How can a small protein grip a surface where greasy and aromatic side chains lie beside acidic groups and exposed backbone? Burying the first kind is favorable, but polar groups stripped of water need new partners. A site on a BrnT family toxin from Treponema poses this problem across a helix, several strands and their loops.

The target: MTVFSSDDTCEWDSEKNLINIKKHHLSFETASKVFLDPLFLEIPDEEHSETEQRYQGFGNINGIAVVTVFYTERCSDGKERHRLISARGLDPQEKKAYDEFIKSYTGTN

The starting minibinder, 70 residues long: MSKEDFERIFFLSLDRKVEKLLEKYKNIEKKVNKEIYKKYLKAKKSGDMEIAFKLNKEVVEVMKKIKKLL

The two are predicted to dock like this:
């Protein structure tokens, strides 16, 4: 069943959200806040065999945690939404690299 | 992954933001969009991360402004 985020900018399958919580300890509602990060990074998720373009994003949730999200773009009734497929925290190596990148260019030592 | 990997991702992401601005909002802020594209070409040519970060902040603010007008 498709569920919409509280600010109506994201959507997801309710069963995939339950799987993501069990697997990654991160709800899609919480992960959806990553799109509010002014430094949110979006890249195409290369060559998935589906007919729909997928993206990977990186960003900070509320200044607390850095996550990566996998999603597609949807449009219905003239409204654009991110459809979340999965989301997780960065692993230690990813986190170190991300933090070094952010520190170098944001002036937050 | 490395810091340099995130630098490459950042430039790819910025390219996509500029492209969306120029395509999606081409008729709303034409003058501002032209100035942003000019700055983007400079950032891309130089590879200067400081210029790219300042441009990213500007692009985000312009997109917020446009969204409020819609």
């Amino acid at each position: 069943m498709t569920v919409f985020s509280s600010d109506d900018t994201c959507e997801w399958d309710s069963e995939k959200n339950l799987i993501n919580i069990k697997k990654h300890h991160l709800s899609f509602e919480t992960a959806s806040k990553v799109f509010l990060d002014p430094l949110f990074l979006e890249i195409p998720d290369e060559e998935h065999s589906e007919t729909e373009q997928r993206y990977q994003g990186f960003g900070n949730i509320n200044g607390i945690a850095v996550v990566t999200v996998f999603y597609t773009e949807r449009c219905s009734d003239g409204k654009e939404r991110h459809r979340l497929i999965s989301a997780r925290g960065l692993d230690p190596q990813e986190k170190k690299a991300y933090d070094e990148f952010i520190k170098s260019y944001t002036g937050t030592n | 992954m490395s810091k340099e990997d995130f630098e490459r991702i950042f430039f790819l992401s910025l390219d996509r933001k500029v492209e969306k601005l120029l395509e999606k909002y081409k008729n709303i802020e034409k003058k501002v969009n032209k100035e942003i594209y000019k700055k983007y070409l400079k950032a891309k040519k130089s590879g200067d991360m400081e210029i790219a970060f300042k441009l990213n902040k500007e692009v985000v603010e312009v997109m917020k402004k446009i969204k409020k007008l819609l």

All structures and outcomes here are computed, and none has been tested experimentally. Each mutant is made from the baseline, the best binder so far, and compared with it.

Binder F10, in helix 1, rests against target L41 and F101. Which way does F10->L move predicted binding?

Result: Upward, and this mutant becomes the baseline. Leucine keeps both partners. Binder F53 now reaches target I102, while binder Y25 and N56 gain hydrogen bonds to target E80 and the F40 backbone, respectively. The smaller side chain may let the surfaces settle closer.

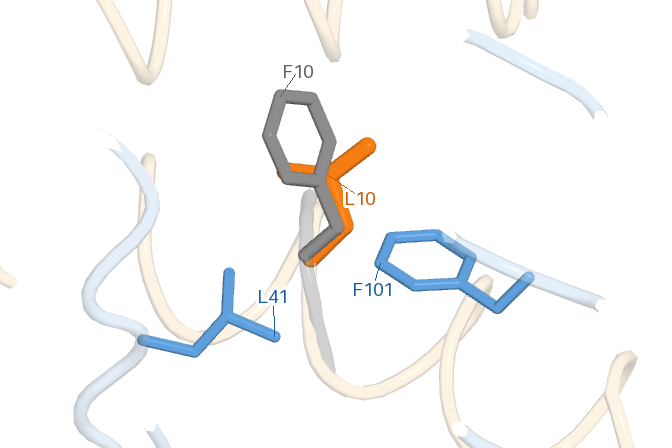
F10->L, with the old side chain gray, the new one orange, and target L41 and F101 blue. Here and below, any dashes link polar atoms that lie close in one sampled model; the discussion ignores those that don't recur across predictions.

Binder L12 touches target I43. In helix 3, binder F53 lies among target L39, F101, I102, Y105 and T106, and binder K64 contacts target L36 and hydrogen-bonds to its backbone. Is predicted binding preserved with L12->K, F53->Y and K64->S?

Result: No, it is greatly reduced. K12 still touches target I43, but Y53 loses target F101 and I102, and S64 has no lasting contact. The added hydroxyl at 53 may suit its greasy surroundings poorly, though that mutation is not isolated.

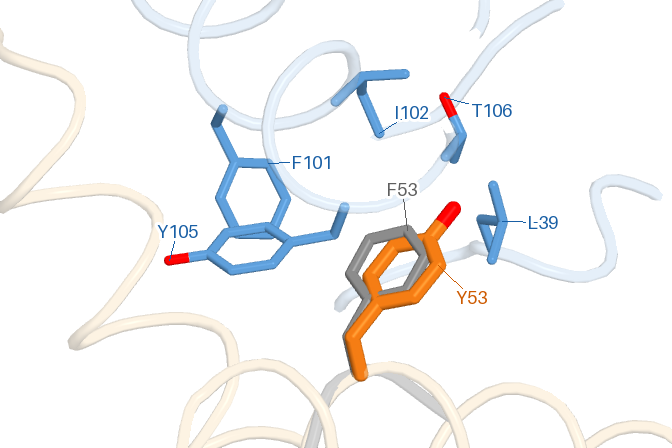
F53->Y among target L39, F101, I102, Y105 and T106.

Binder S2, in the opening loop, grazes target A97. Is S2->T predicted to bind more strongly?

Result: No, it appears comparable, and the baseline stays. Threonine makes the same marginal contact.

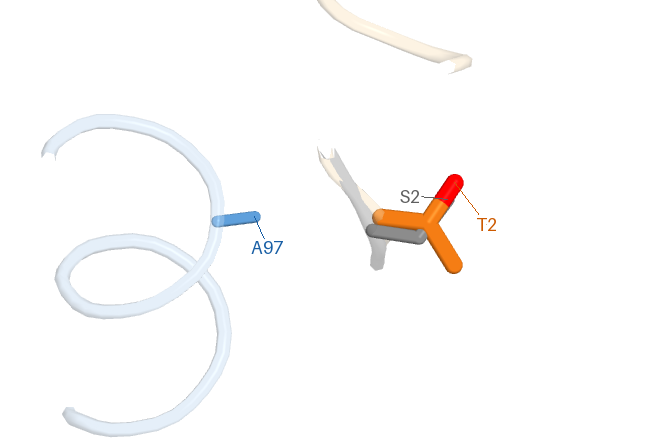
S2->T beside target A97.

Binder F6, in helix 1, nestles among target F58, A97, Y98 and F101. In which direction does F6->I shift modelled binding?

Result: Sharply downward, with no reliable bound arrangement. A short, branched side chain probably cannot replace a broad ring in this aromatic pocket.

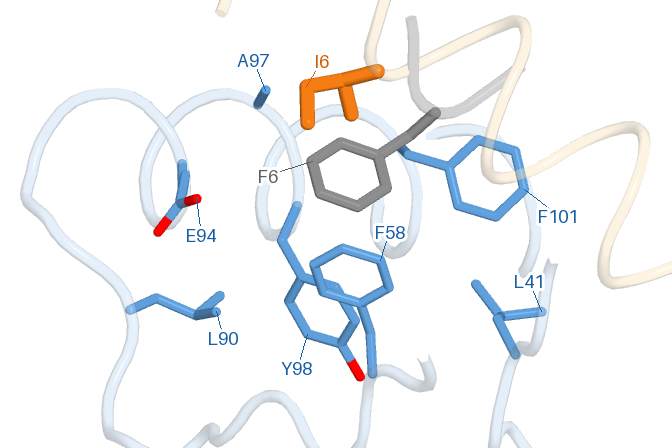
F6->I near target F58, A97, Y98 and F101.

Binder K3 meets target E100 and F101 and hydrogen-bonds to S104, while binder E7 meets target F101 and hydrogen-bonds to Y105. Binder L12 touches target I43, and binder E61 skims target P38. Does predicted binding survive K3->V, E7->M, L12->N and E61->F?

Result: No, it falls steeply, and the binder's placement is uncertain. Valine and methionine cannot make the old side-chain hydrogen bonds, which may contribute.

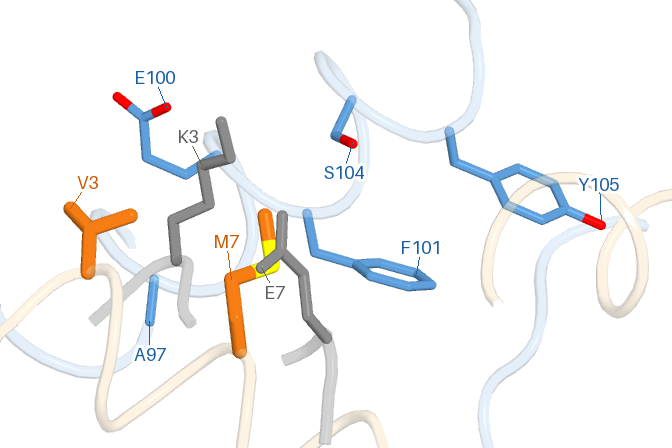
K3->V and E7->M near target E100, F101, S104 and Y105.

Binder I9 covers target L41, I43 and F58, and binder M49 leans on target Y105. Binder K17 and K64 hydrogen-bond to the target backbone at F40 and L36. Are I9->K, K17->W, M49->E and K64->E expected to strengthen binding?

Result: No, it appears far weaker, and no dependable complex emerges. Placing a charge on the greasy patch under binder position 9 is one plausible cause among several.

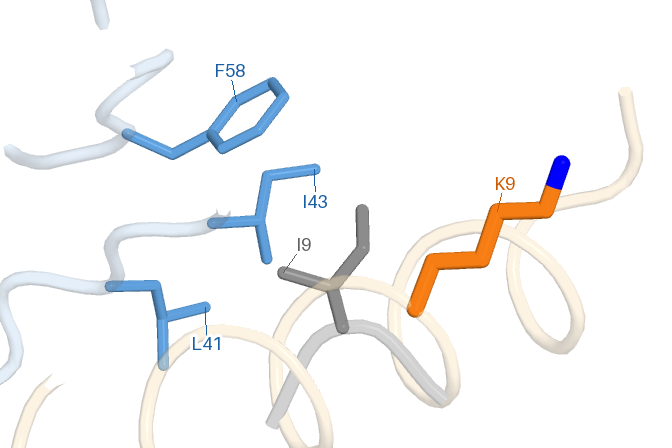
I9->K laid onto the baseline pose, with target L41, I43 and F58.

Binder S13 sits against target L41 and E42, hydrogen-bonding to the E42 backbone. Where does S13->W send predicted binding?

Result: Far downward, with no trustworthy placement. Tryptophan removes the hydroxyl and probably crowds the target strand.

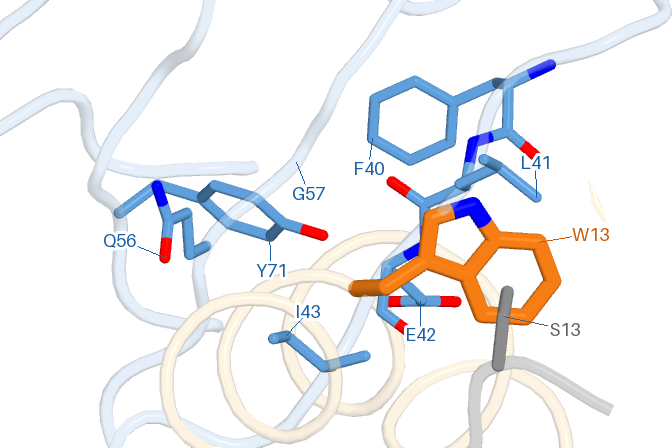
S13->W laid onto the baseline pose, near target F40, L41, E42 and I43.

Leucine is a more compact replacement for that same serine against target L41 and E42. Is modelled binding preserved with S13->L?

Result: No, it is much reduced, and the pose is again uncertain. Both replacements suggest a need for small size, the hydrogen bond, or both.

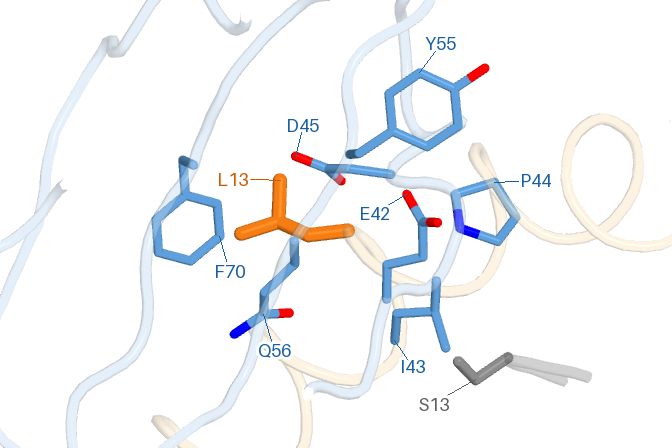
S13->L laid onto the baseline pose, near target E42, I43, P44 and Y55.

Binder F6 fills the aromatic pocket, binder E7 meets target F101 and Y105, and binder K24 forms a salt bridge with target E80. Do F6->V, E7->R and K24->R give stronger predicted binding?

Result: No, it appears much weaker, without a settled complex. Since isoleucine alone is so costly at position 6, the smaller valine is a likely contributor.

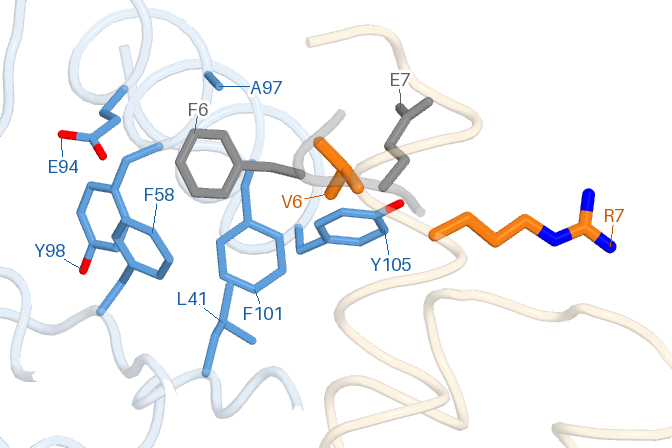
F6->V and E7->R near target F58, Y98, F101 and Y105.

Binder E61, in helix 3, only brushes target P38. Does E61->M move computed binding up or down?

Result: Neither appreciably, so the baseline stays. Methionine also just brushes the proline, suggesting that this position contributes little.

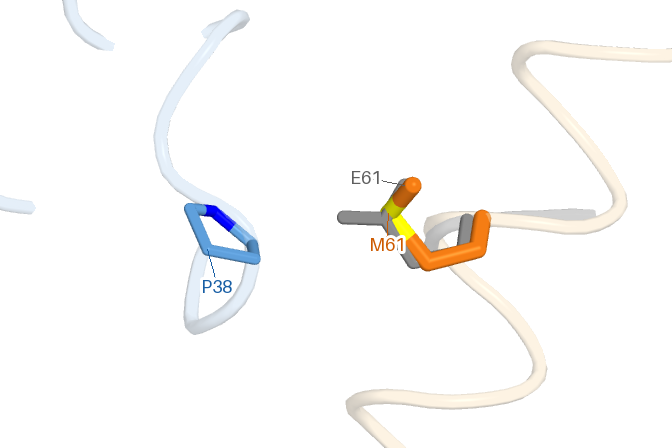
E61->M beside target P38.

Binder S2 and E61 graze target A97 and P38, respectively, while binder F6 occupies the pocket and binder E7 hydrogen-bonds to target Y105. Does predicted binding hold with S2->T, F6->M, E7->S and E61->Q?

Result: No, it drops heavily, leaving no credible pose. Single mutations at 2 and 61 make little difference, so suspicion falls on positions 6 and 7.

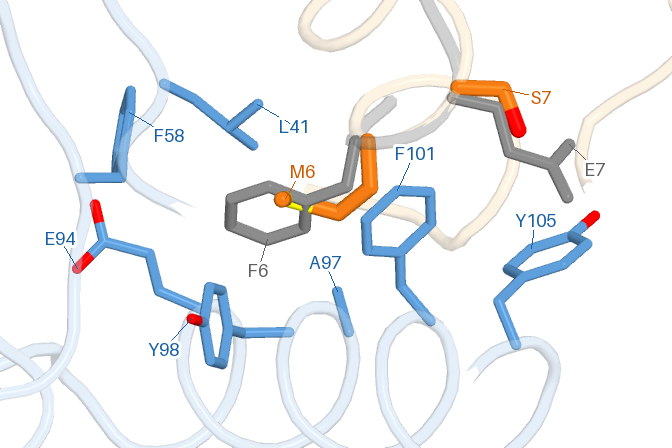
F6->M and E7->S near target F58, Y98, F101 and Y105.

Binder M1, at the chain's tip, touches target E94. Is M1->H predicted to bind more tightly?

Result: No, it appears to bind more weakly. Histidine keeps target E94 and adds F58, but binder L10 loses target L41. A gain at the tip may disturb packing farther along.

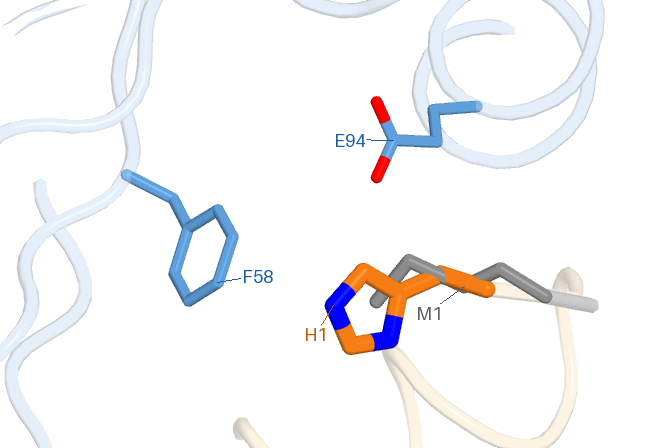
M1->H beside target F58 and E94.

Binder K3 and K67 hydrogen-bond to target S104 and H82, respectively, and binder F6 reaches target F58 within the pocket. Which way does modelled binding go with K3->V, F6->M and K67->M?

Result: Steeply downward. V3 and M67 stay in contact without those hydrogen bonds, and M6 misses target F58. New contacts, including a salt bridge from binder K20 to target E73, apparently cannot compensate.

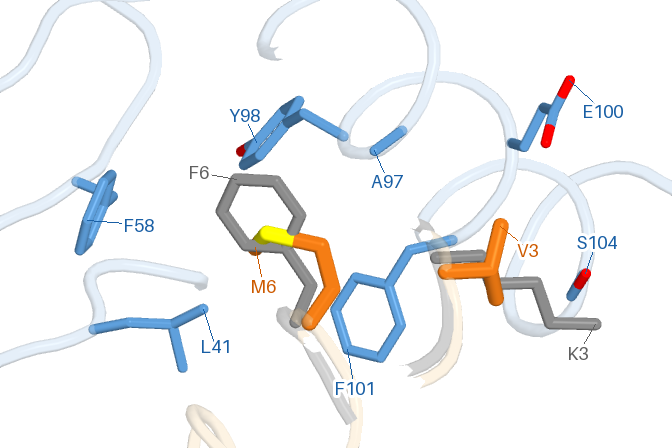
F6->M and K3->V near target F58, Y98, F101 and S104.

Binder S2 skims target A97, binder M49 rests on target Y105, and binder K64 hydrogen-bonds to the backbone of target L36. Is predicted binding preserved with S2->T, M49->V and K64->I?

Result: Preserved and improved, so all three enter the baseline. Each keeps its partner, though I64 loses the hydrogen bond. Binder K20 gains a salt bridge to target E73, and binder K57 reaches target P38. As S2->T alone is neutral, the benefit probably comes from helix 3.

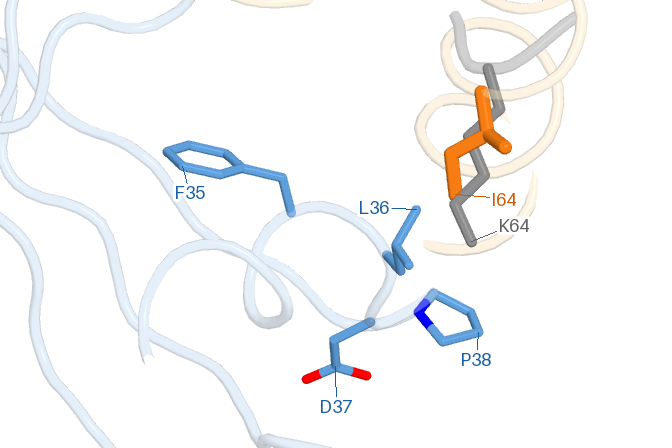
K64->I beside target F35, L36, D37 and P38.

Binder F6 sits in the pocket, with binder E7 against target F101 and Y105. Binder L10 touches target L41 and F101, and binder K57 touches target P38 and L39. Are F6->L, E7->V, L10->I and K57->R predicted to strengthen binding?

Result: No, it appears far weaker. I10 keeps its partners, but L6 loses target F58, V7 loses target Y105, and R57 loses target P38. Binder K3 also lets go, suggesting that the start of helix 1 loosens.

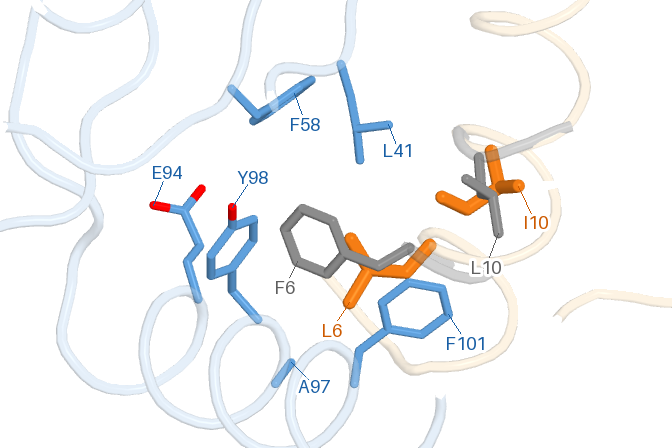
F6->L and L10->I near target L41, F58, Y98 and F101.

Binder L10 lies against target L41 and F101, and binder V49 against target Y105. Binder K20 pairs with target E42 and E73, and binder Y25 hydrogen-bonds to target E80. How does computed binding shift with L10->Y, K20->R, Y25->R and V49->Y?

Result: Far downward, with no convincing docked arrangement. Crowding at position 10 would fit leucine's advantage over phenylalanine, but the other mutations may share the blame.

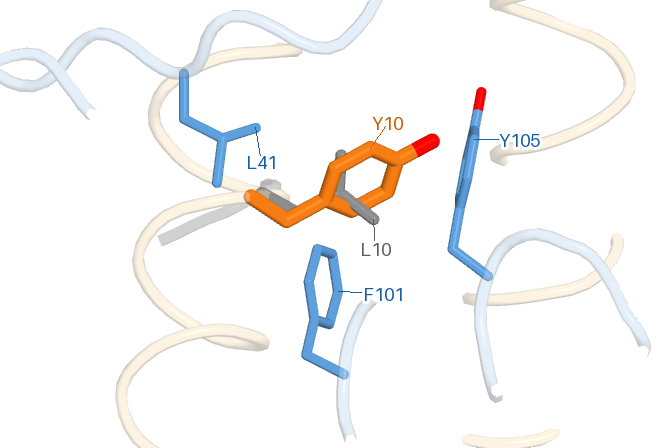
L10->Y near target L41, F101 and Y105.

Binder F6 contacts target F58, A97, Y98 and F101, and binder I64 touches target L36. Binder M63 and K68 have no lasting target partners. Is predicted binding preserved with F6->W, M63->E, I64->K and K68->A?

Result: Preserved and improved, making this the baseline. W6 keeps the pocket contacts, reaches target L90 and hydrogen-bonds to the backbone of target E94. Binder K17 gains a salt bridge to target E42, and binder E50 meets target Y105. K64 and A68 make no stable contact.

There are apparent costs: binder E63 sits near the like-charged target E42, and binder I9, L10 and K20 lose target I43, L41 and E73, respectively. Tryptophan's larger ring and NH donor plausibly outweigh these, although no mutant isolates its effect.

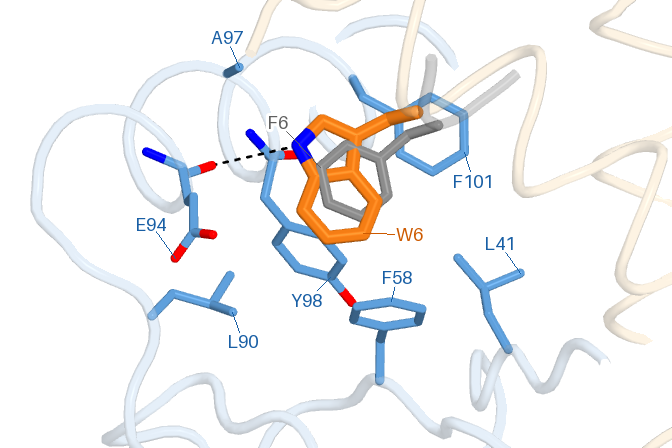
F6->W among target F58, L90, E94, A97, Y98 and F101.

Binder K17 engages target E42 and the F40 backbone, while binder V49 and K57 touch target Y105 and L39, respectively. Are K17->R, V49->F and K57->L expected to tighten binding?

Result: No, it appears much weaker. F49 and L57 keep their partners, and R17 keeps the backbone bond, while the salt bridge to target E42 passes to binder R16. Binder M1 leaves target E94, and binder W6 and Y25 lose their hydrogen bonds. The binder may have shifted, but the contacts do not show which mutation is responsible.

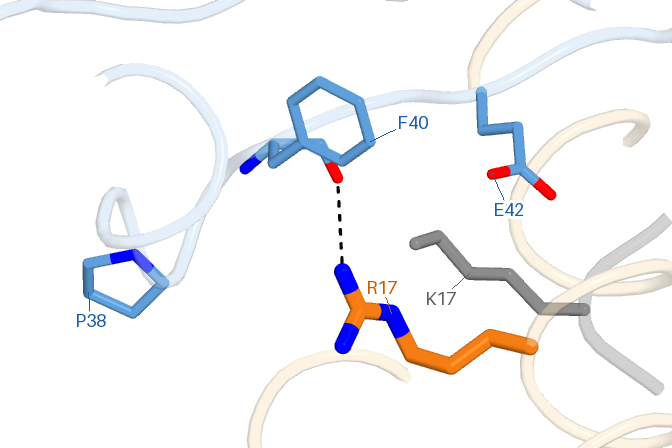
K17->R near target P38, F40 and E42.

The best design carries S2->T, F6->W, F10->L, M49->V, M63->E and K68->A, with lysine restored at 64. It is predicted to bind far better than the start, with a confidently modelled interface.

Its sequence: MTKEDWERILFLSLDRKVEKLLEKYKNIEKKVNKEIYKKYLKAKKSGDVEIAFKLNKEVVEVEKKIKALL

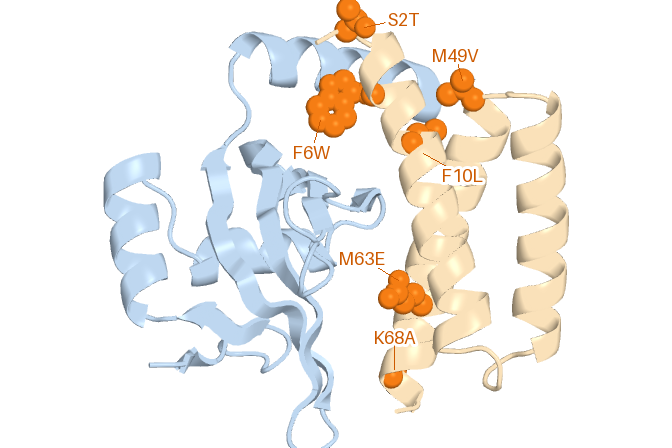
The final complex, with the target pale blue, the binder pale orange, and side chains that differ from the start as orange spheres.

The predictions favor a large aromatic at binder position 6, facing target F58, Y98 and F101, with leucine at 10 and a small hydrogen-bonding serine at 13 against the target strand. Less directly, combined mutations support a greasy residue at 9, phenylalanine at 53 and compact valine at 49. The favored design also keeps hydrogen-bonding side chains at 3, 7 and 25, and lysines at 17, 20 and 24 facing target E42 and E80. The predictions argue most clearly against aliphatic residues at 6 and bulk at 13, and more tentatively against charge at 9 or tyrosine at 10 and 53.